# Reading a minibinder interface, one side chain at a time

A glutamate stands near the start of a helix in our target, a bacterial plasmid stabilization protein, and several residues of the starting binder gather around it. That binder is a helical miniprotein of 91 residues. All structures and outcomes here are computed, and no experiment backs them.

Target sequence: MAKYRVAFSDRAKKEMLSLSEETFNRIAEGCKRLEENPIPDGKHIKKLKGYESLFRLRVGDYRIVFHWKGSEVNIATILTRQDFGKKY

Starting binder: MSEKEKRKERLKLYKEILKDGKKLIKKALKKGEEQKIIDFVAKKIVSSKGEYPNSPTFNAAAAKYVAMELGMSSKFVDEVLEKIKEIKKKQ

Predicted complex (target, then binder):
Amino acid sequence: MAKYRVAFSDRAKKEMLSLSEETFNRIAEGCKRLEENPIPDGKHIKKLKGYESLFRLRVGDYRIVFHWKGSEVNIATILTRQDFGKKY
Amino acid sequence: MSEKEKRKERLKLYKEILKDGKKLIKKALKKGEEQKIIDFVAKKIVSSKGEYPNSPTFNAAAAKYVAMELGMSSKFVDEVLEKIKEIKKKQ
């Protein structure tokens, strides 16, 4: 039984659907981890400084930005490492 | 087959599942009958034709697209993939 509910924003859904099959599956498997544990570990999951409840999950060259409050995890956007660095 | 063409096929199947299953999914969600959705989705994926739709990675992606759209957990995906194995075993 999952401890956290992981949902995708409309934007994140569109971004996910645009990915290659391989990349989509890798990112989806990474997001599965958030169903059990979204707690920052300093490596794969980091809290974003300057934001109240915003985090990022690292999957290869991608950064999955998510909001986390209580038992709810909301995937906001899927960014490449480069685009993530420009914005955050 | 190019990645652009592969994505088009995945999206085509995904949209077909949601279109064809609209009433069943709505009713099953209302009644808490997730297994009916699992069975339907698995059957649609297995019935897709051609070399590409039958690959393990294609099946996983199709199930995950549906789960993402419906707000289902990874457990739903696991159950769809397991049901696909069961269906293929009987063929």
């Amino acid at each position: 039984m999952a401890k956290y509910r992981v949902a995708f924003s409309d934007r994140a859904k569109k971004e996910m659907l645009s990915l290659s099959e391989e990349t989509f599956n890798r990112i989806a498997e990474g997001c599965k981890r958030l169903e059990e544990n979204p707690i920052p570990d300093g490596k794969h999951i980091k809290k974003l400084k300057g934001y109240e409840s915003l985090f990022r999950l690292r999957v290869g060259d991608y950064r999955i930005v998510f909001h986390w409050k209580g038992s709810e995890v909301n995937i906001a956007t899927i960014l490449t490492r480069q685009d993530f660095g420009k914005k955050y | 087959m190019s990645e652009k063409e592969k994505r088009k096929e995945r999206l085509k199947l995904y949209k077909e599942i949601l279109k064809d299953g609209k009433k069943l999914i709505k009713k099953a969600l209302k009644k808490g009958e997730e297994q009916k959705i699992i069975d339907f989705v698995a059957k649609k994926i297995v019935s897709s034709k051609g070399e590409y739709p039958n690959s393990p990675t294609f099946n996983a992606a199709a199930a995950k697209y549906v789960a993402m759209e419906l707000g289902m957990s990874s457990k739903f995906v696991d159950e769809v993939l397991e049901k696909i194995k069961e269906i293929k075993k009987k063929q």

The glutamate is the target's Glu21, met by binder Arg10 from helix 1, Tyr52 from a loop, and Thr57 and Phe58 from helix 3. Further along, helix 3 covers the target's Phe24, and binder Met68 lies against target Phe8, Lys13, Met16 and Leu17. From helix 4, Ser74 and Asp78 reach the target's Lys32 and Glu35.

Every swap is in the binder. Each variant is built on and compared with the reference, the best design up to that point, which changes only when a variant outranks it.

## 1. F58L

F58L weakens the modelled interaction. Phe58, in helix 3, hydrogen-bonds to target Glu21 through its backbone, whereas leucine keeps no lasting contact. Binder Thr57 and Glu3 lose their bonds to Glu21 too. Since leucine has the same backbone atoms, the ring may serve to position this part of the helix.

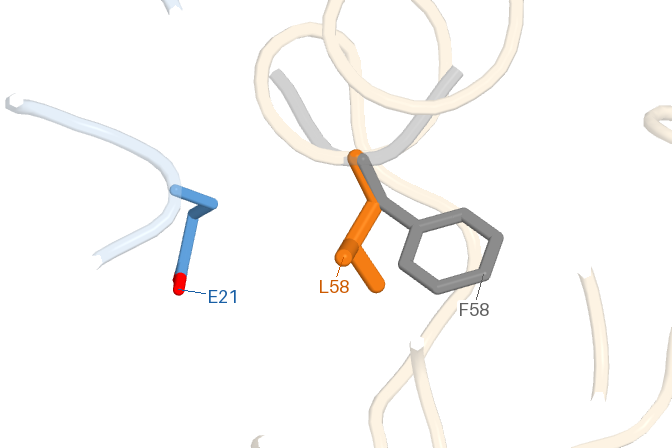
F58L beside target Glu21, with the old side chain gray, the new one orange and target residues blue. In every panel, a dashed line is a polar contact in that particular model; the text counts only contacts that most of the models share.

## 2. E69D

The E69D variant is a poorer predicted binder. Both acids only graze target Lys13 from helix 3, so the local contacts explain little. Further off, binder Thr57 loses its backbone bond to target Asn25, and binder Asp78 its salt bridge to target Lys32.

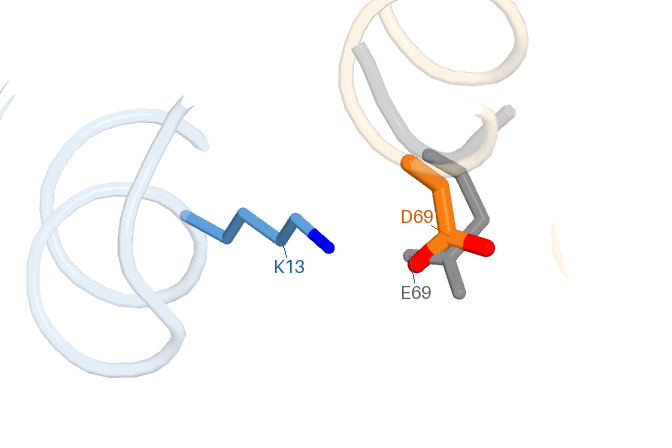
E69D near target Lys13.

## 3. T57V

With T57V, the ranking is essentially unchanged. Valine has threonine's branched shape but no hydroxyl, so it gives up the hydrogen bond to target Glu21. It still rests against that residue and keeps the backbone bond to target Asn25. The hydroxyl appears dispensable at this helix 3 position, but with no gain the reference keeps Thr57.

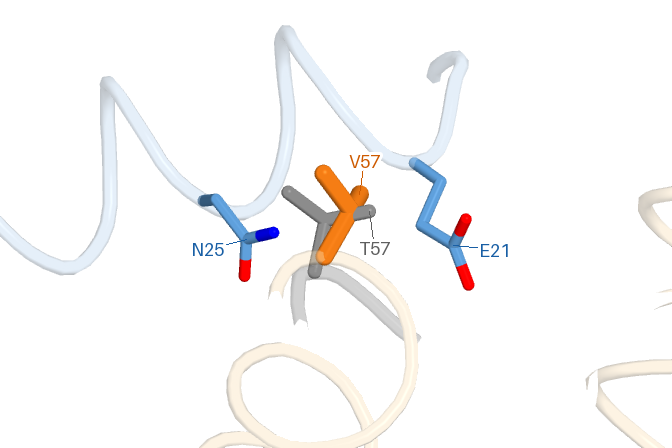
T57V with target Glu21 and Asn25.

## 4. S55Q/E69K

S55Q/E69K ranks far lower. Ser55, in a loop, brushes target Glu21, and Glu69 brushes target Lys13; both replacements lose touch. A lysine near Lys13 could be repelled, but the paired swaps leave the cause open.

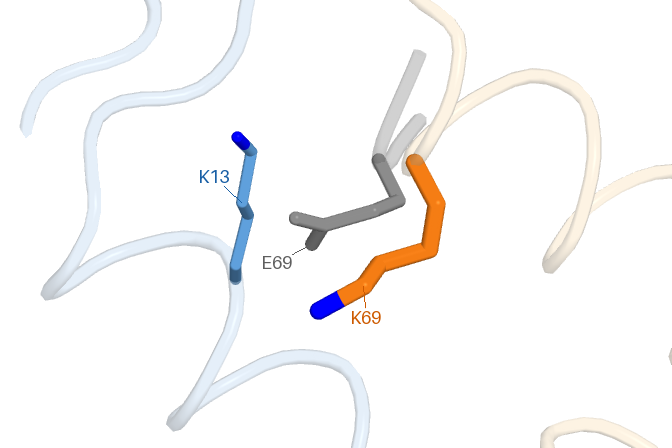
E69K near target Lys13.

## 5. R10H/F58L

Under R10H/F58L, the modelled interaction gets much weaker. Arg10 forms a salt bridge with target Glu21 and a hydrogen bond to the backbone of target Leu19. The shorter, mostly neutral histidine hydrogen-bonds to Glu21 but makes neither of those links, and Leu58 again stays off the target. The drop exceeds that of F58L alone, suggesting that histidine adds a cost.

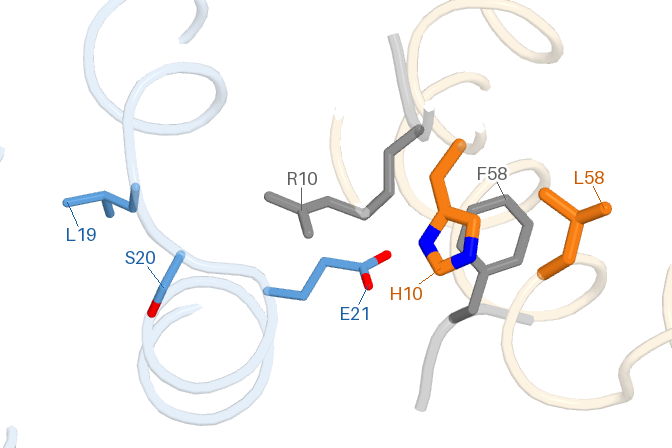
R10H and F58L with target Leu19, Ser20 and Glu21.

## 6. R7L

R7L makes a much poorer predicted binder. Arg7 lies against target Ser18, while leucine finds no steady partner. Also in helix 1, Glu3 lets go of target Ser20 and Glu21, and Arg10 loses its salt bridge. A long, polar side chain may suit this spot better than a short, greasy one.

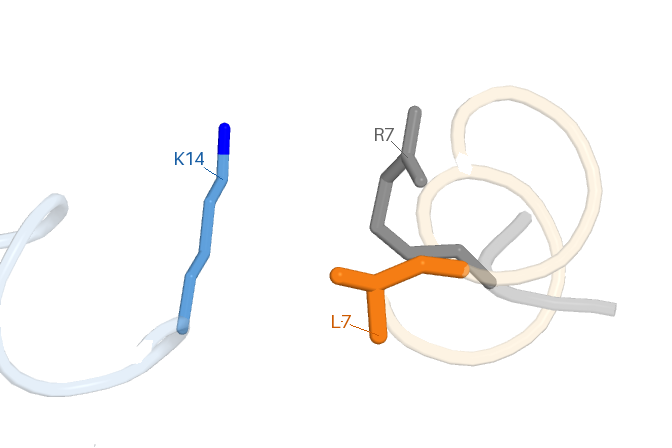
R7L with target Lys14, the old binder laid onto the new pose.

## 7. R7Y/M68E

R7Y/M68E ranks much lower. The variant cannot be placed reliably on the target, so there are no new contacts to read. Tyrosine replaces the arginine beside target Ser18, and glutamate puts a charge where methionine meets target Phe8, Met16 and Leu17. Burying a charge is usually costly, but either swap could be responsible.

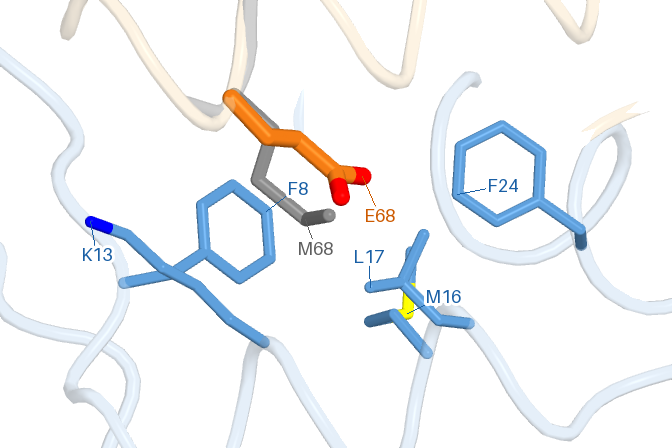
M68E with target Phe8, Lys13, Met16, Leu17 and Phe24, the variant laid onto the earlier design's pose.

## 8. E3D/R10M

The modelled interaction is far weaker with E3D/R10M. The shorter Asp3 loses the contacts with target Ser20 and Glu21. Met10, lacking arginine's charged, hydrogen-bonding tip, drops the bond to target Leu19 and only skims Glu21. Both swaps loosen helix 1, and this variant cannot apportion the loss.

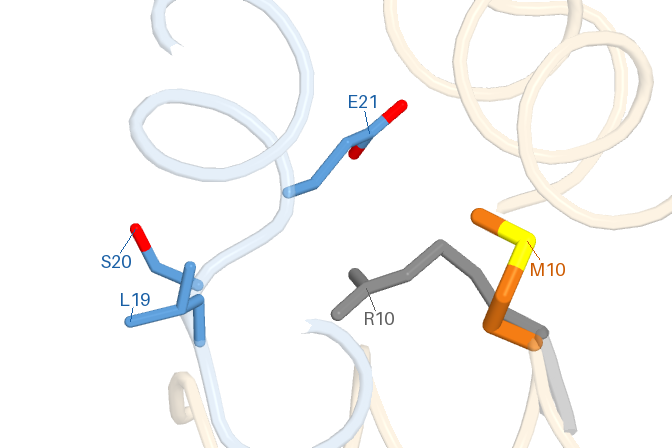
R10M with target Leu19, Ser20 and Glu21.

## 9. A60F

A60F gives a better predicted binder and becomes the reference. Alanine in helix 3 hardly reaches target Asn25, whereas phenylalanine spreads across Asn25, Ala28 and Glu29. The small side chain of Ala28 probably leaves room for the ring. New contacts also join binder Tyr14 to target Leu17, binder Lys64 to target Phe8, and binder Met68 to target Phe24.

The gain comes even though Glu3's contacts and Arg10's salt bridge disappear. Those same links went with R7L, so their loss is an unconvincing explanation for that result.

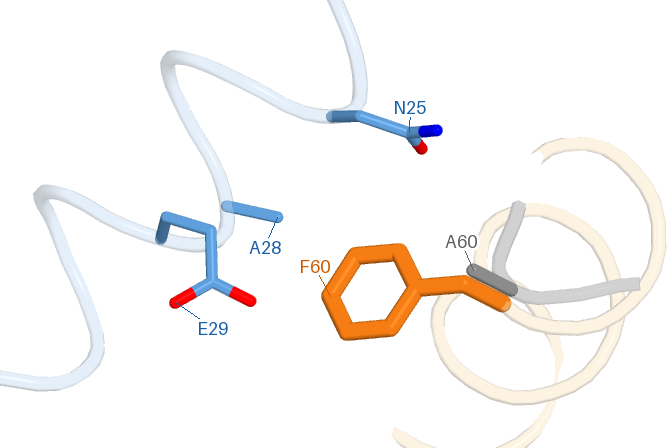
A60F with target Asn25, Ala28 and Glu29.

## 10. F58L/F60T

F58L/F60T ranks well below the new reference. Threonine keeps none of the ring's contacts with target Asn25, Ala28 and Glu29, and Leu58 loses what is now only a faint touch on target Glu21. The Glu3 contacts and Arg10 salt bridge return without rescuing the variant. Lost coverage at position 60 is a plausible cause, though F58L carried its own cost earlier.

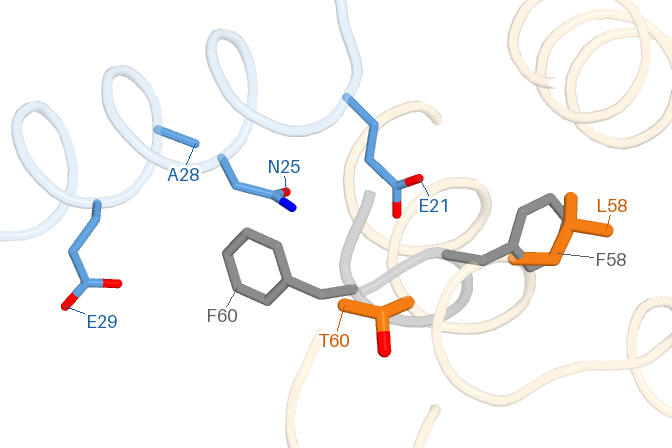
F60T and F58L with target Glu21, Asn25, Ala28 and Glu29.

## 11. R7L/M68L

With R7L/M68L, the modelled interaction weakens sharply. No dependable binding arrangement emerges. In the reference, Arg7 meets target Ser18, and Met68 meets target Phe8, Lys13, Met16 and Phe24. Branched leucine might fit that patch less well, but R7L was already very costly alone, so we learn little about Leu68.

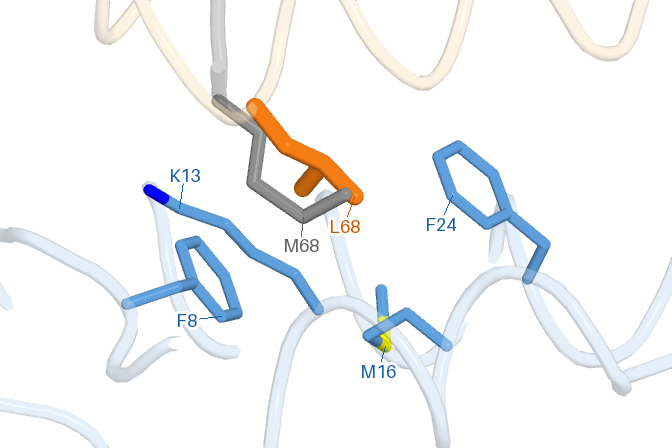
M68L with target Phe8, Lys13, Met16 and Phe24.

## 12. M68W

M68W is a far poorer predicted binder. Its position on the target is uncertain, and this time a single swap is responsible. Methionine is slim and flexible, able to bend among target Phe8, Met16 and Phe24. Tryptophan's rigid double ring is probably too bulky, which suggests that this patch asks for shape as well as hydrophobicity.

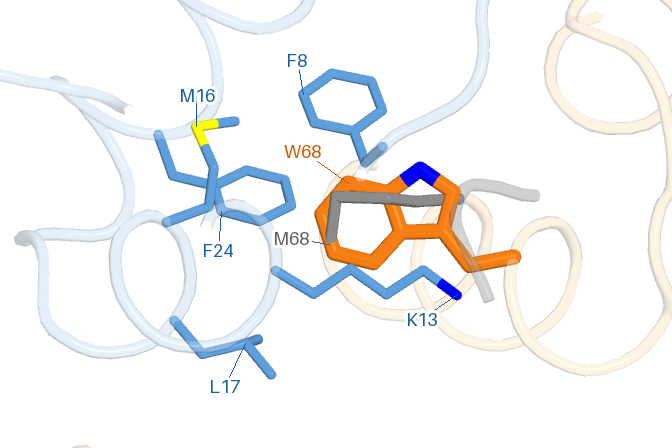
M68W with target Phe8, Lys13, Met16, Leu17 and Phe24.

## 13. R10A

R10A sends the ranking far lower. The prediction again fails to settle on a placement. Alanine is too short to lie along target Glu21 and has no side-chain donor for the backbone of target Leu19. Arg10 thus seems important even in a reference where it makes no salt bridge.

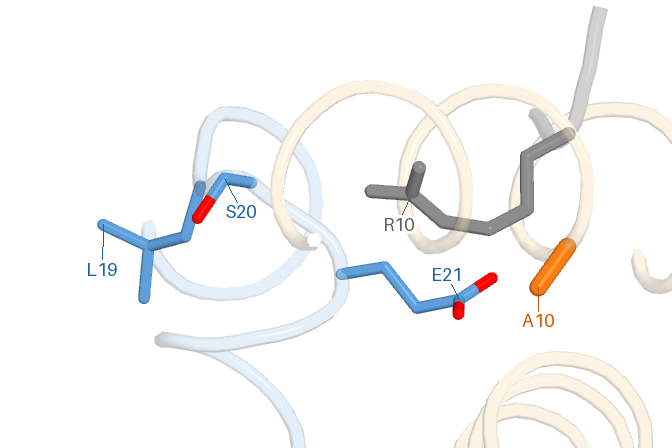
R10A with target Leu19, Ser20 and Glu21, the variant laid onto the earlier design's pose.

## 14. R10M

R10M alone leaves the modelled interaction much weaker. Methionine only grazes target Glu21 and cannot bond to the Leu19 backbone. Binder Tyr14 also leaves target Leu17, and new contacts from binder Tyr65 and Gly71 do not compensate. Taken with histidine and alanine, this suggests that position 10 needs both reach and a hydrogen-bonding tip.

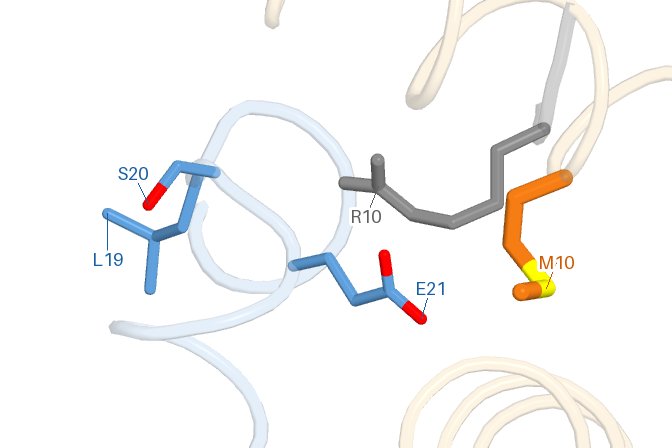
R10M with target Leu19, Ser20 and Glu21.

## 15. F60M

The F60M variant ranks lower. Methionine keeps the contact with target Asn25 but loses Ala28 and Glu29. Binder Lys64 regains a salt bridge to Glu29 while leaving target Phe8. A flat ring seems to cover this stretch of target helix better than a narrow chain does.

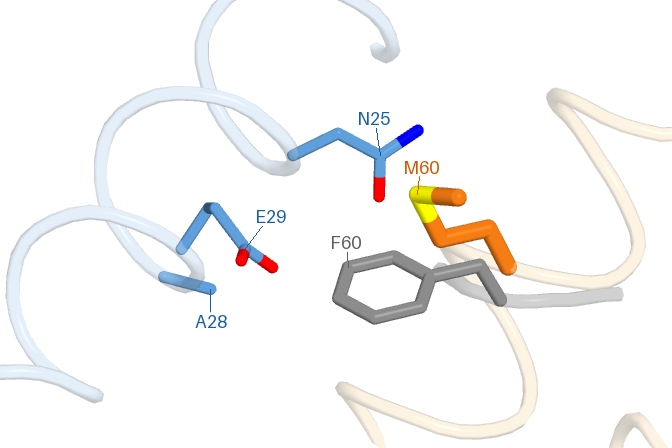
F60M with target Asn25, Ala28 and Glu29.

## 16. R7K/E69P

R7K/E69P yields a much poorer predicted binder. The modelled complex is too uncertain for its contacts to be read. Lysine keeps the positive charge beside target Ser18 but lacks arginine's broad tip. Proline, replacing the glutamate near target Lys13, removes a backbone hydrogen-bond donor and may distort helix 3. The two effects cannot be separated.

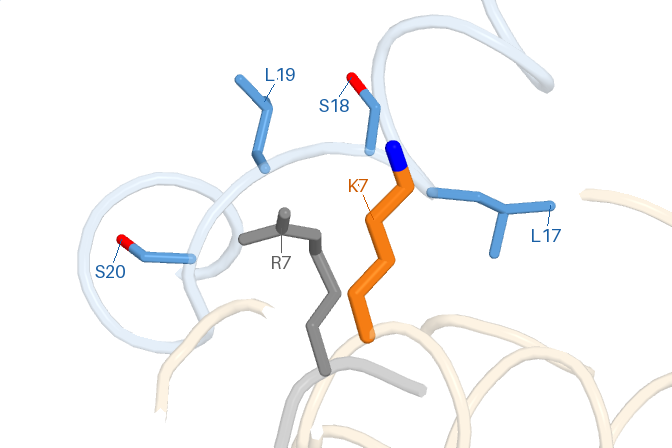
R7K with target Leu17, Ser18, Leu19 and Ser20.

## 17. A61S

With A61S, the modelled interaction gets stronger, and the swap joins Phe60 in the reference. Alanine in helix 3 rests against target Phe24. Serine keeps that contact and also touches and hydrogen-bonds to target Glu21. It is likely small enough to fit beside the ring while offering the carboxylate a donor.

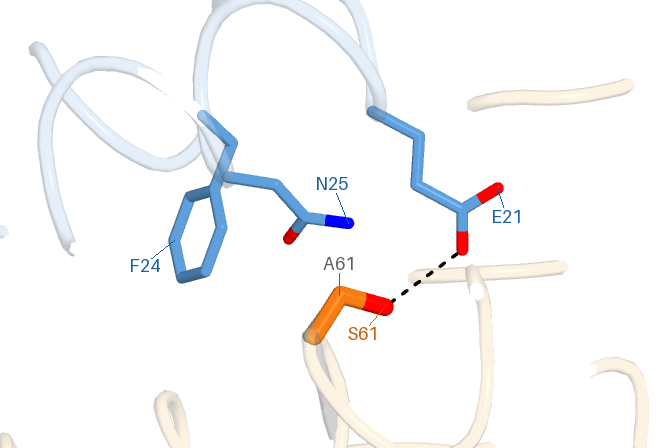
A61S with target Glu21, Phe24 and Asn25.

## 18. K64F/K75E

K64F/K75E ranks higher, and both swaps are carried forward. Phe64, in helix 3, meets the same target residues as the lysine did: Phe8, Phe24 and Ala28. An aromatic ring plausibly suits these nonpolar neighbours better, although binder Met68 loses its contact with Phe24. In helix 4, Glu75 brushes target Met1, where Lys75 had no regular partner. The contacts make Phe64 the likelier contributor, but neither swap is tested alone.

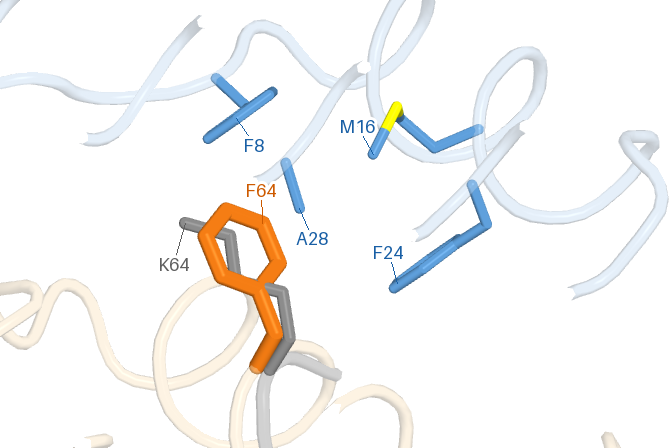
K64F with target Phe8, Met16, Phe24 and Ala28.

## 19. L11V/E51P

L11V/E51P is about as good a predicted binder as the reference. The smaller Val11 in helix 1 still meets target Leu17, and loop position 51 stays off the target as either glutamate or proline. Binder Thr57 no longer lies against target Glu21, with no evident net cost. The pair is tolerated but not kept.

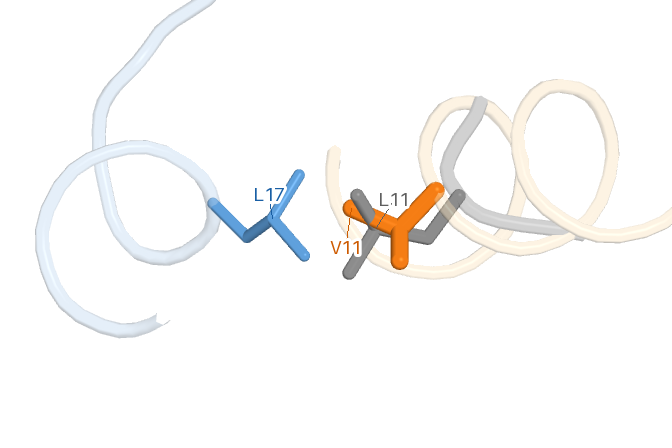
L11V with target Leu17.

## What the target asks of a binder

The best design is variant 18, carrying A60F/A61S/K64F/K75E. It ranks far higher than the start, and its interface is predicted with confidence.

Final binder: MSEKEKRKERLKLYKEILKDGKKLIKKALKKGEEQKIIDFVAKKIVSSKGEYPNSPTFNFSAAFYVAMELGMSSEFVDEVLEKIKEIKKKQ

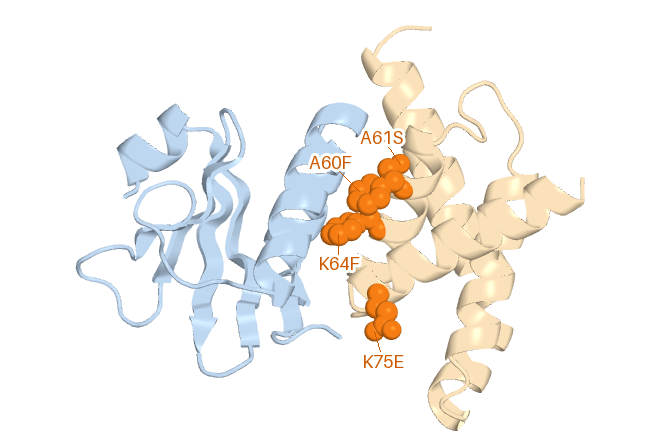
The final complex, with the target pale blue, the binder pale orange and side chains that differ from the start as orange spheres.

The predictions favor a largely nonpolar face on binder helix 3. Position 60 does best with an aromatic ring across target Asn25, Ala28 and Glu29. Position 68 suits a flexible methionine against target Phe8, Lys13 and Met16. Between them, phenylalanine at 64 fits target Phe8, Phe24 and Ala28, though its benefit is seen only together with Glu75.

Around target Glu21, the predictions favor well-placed hydrogen-bond donors: a small serine at 61, and a long arginine at 10 that reaches the Leu19 backbone. They also favor keeping Arg7, which in the final model lies against target Ser18 and bonds to the Leu17 backbone. Binder Leu11, Tyr14 and Tyr65 cover Leu17 itself. Binder Ser74 and Asp78 supply polar partners for target Glu35 and Lys32, though neither is varied here.

The single swaps to avoid, by these predictions, are leucine at 7 or 58, alanine or methionine at 10, methionine at 60, tryptophan at 68 and aspartate at 69. Position 57 accepts valine, and positions 11 and 51 tolerate a joint change. Overall, the models favor covering the target's nonpolar surface with side chains of the right shape while keeping both helix 1 arginines in place.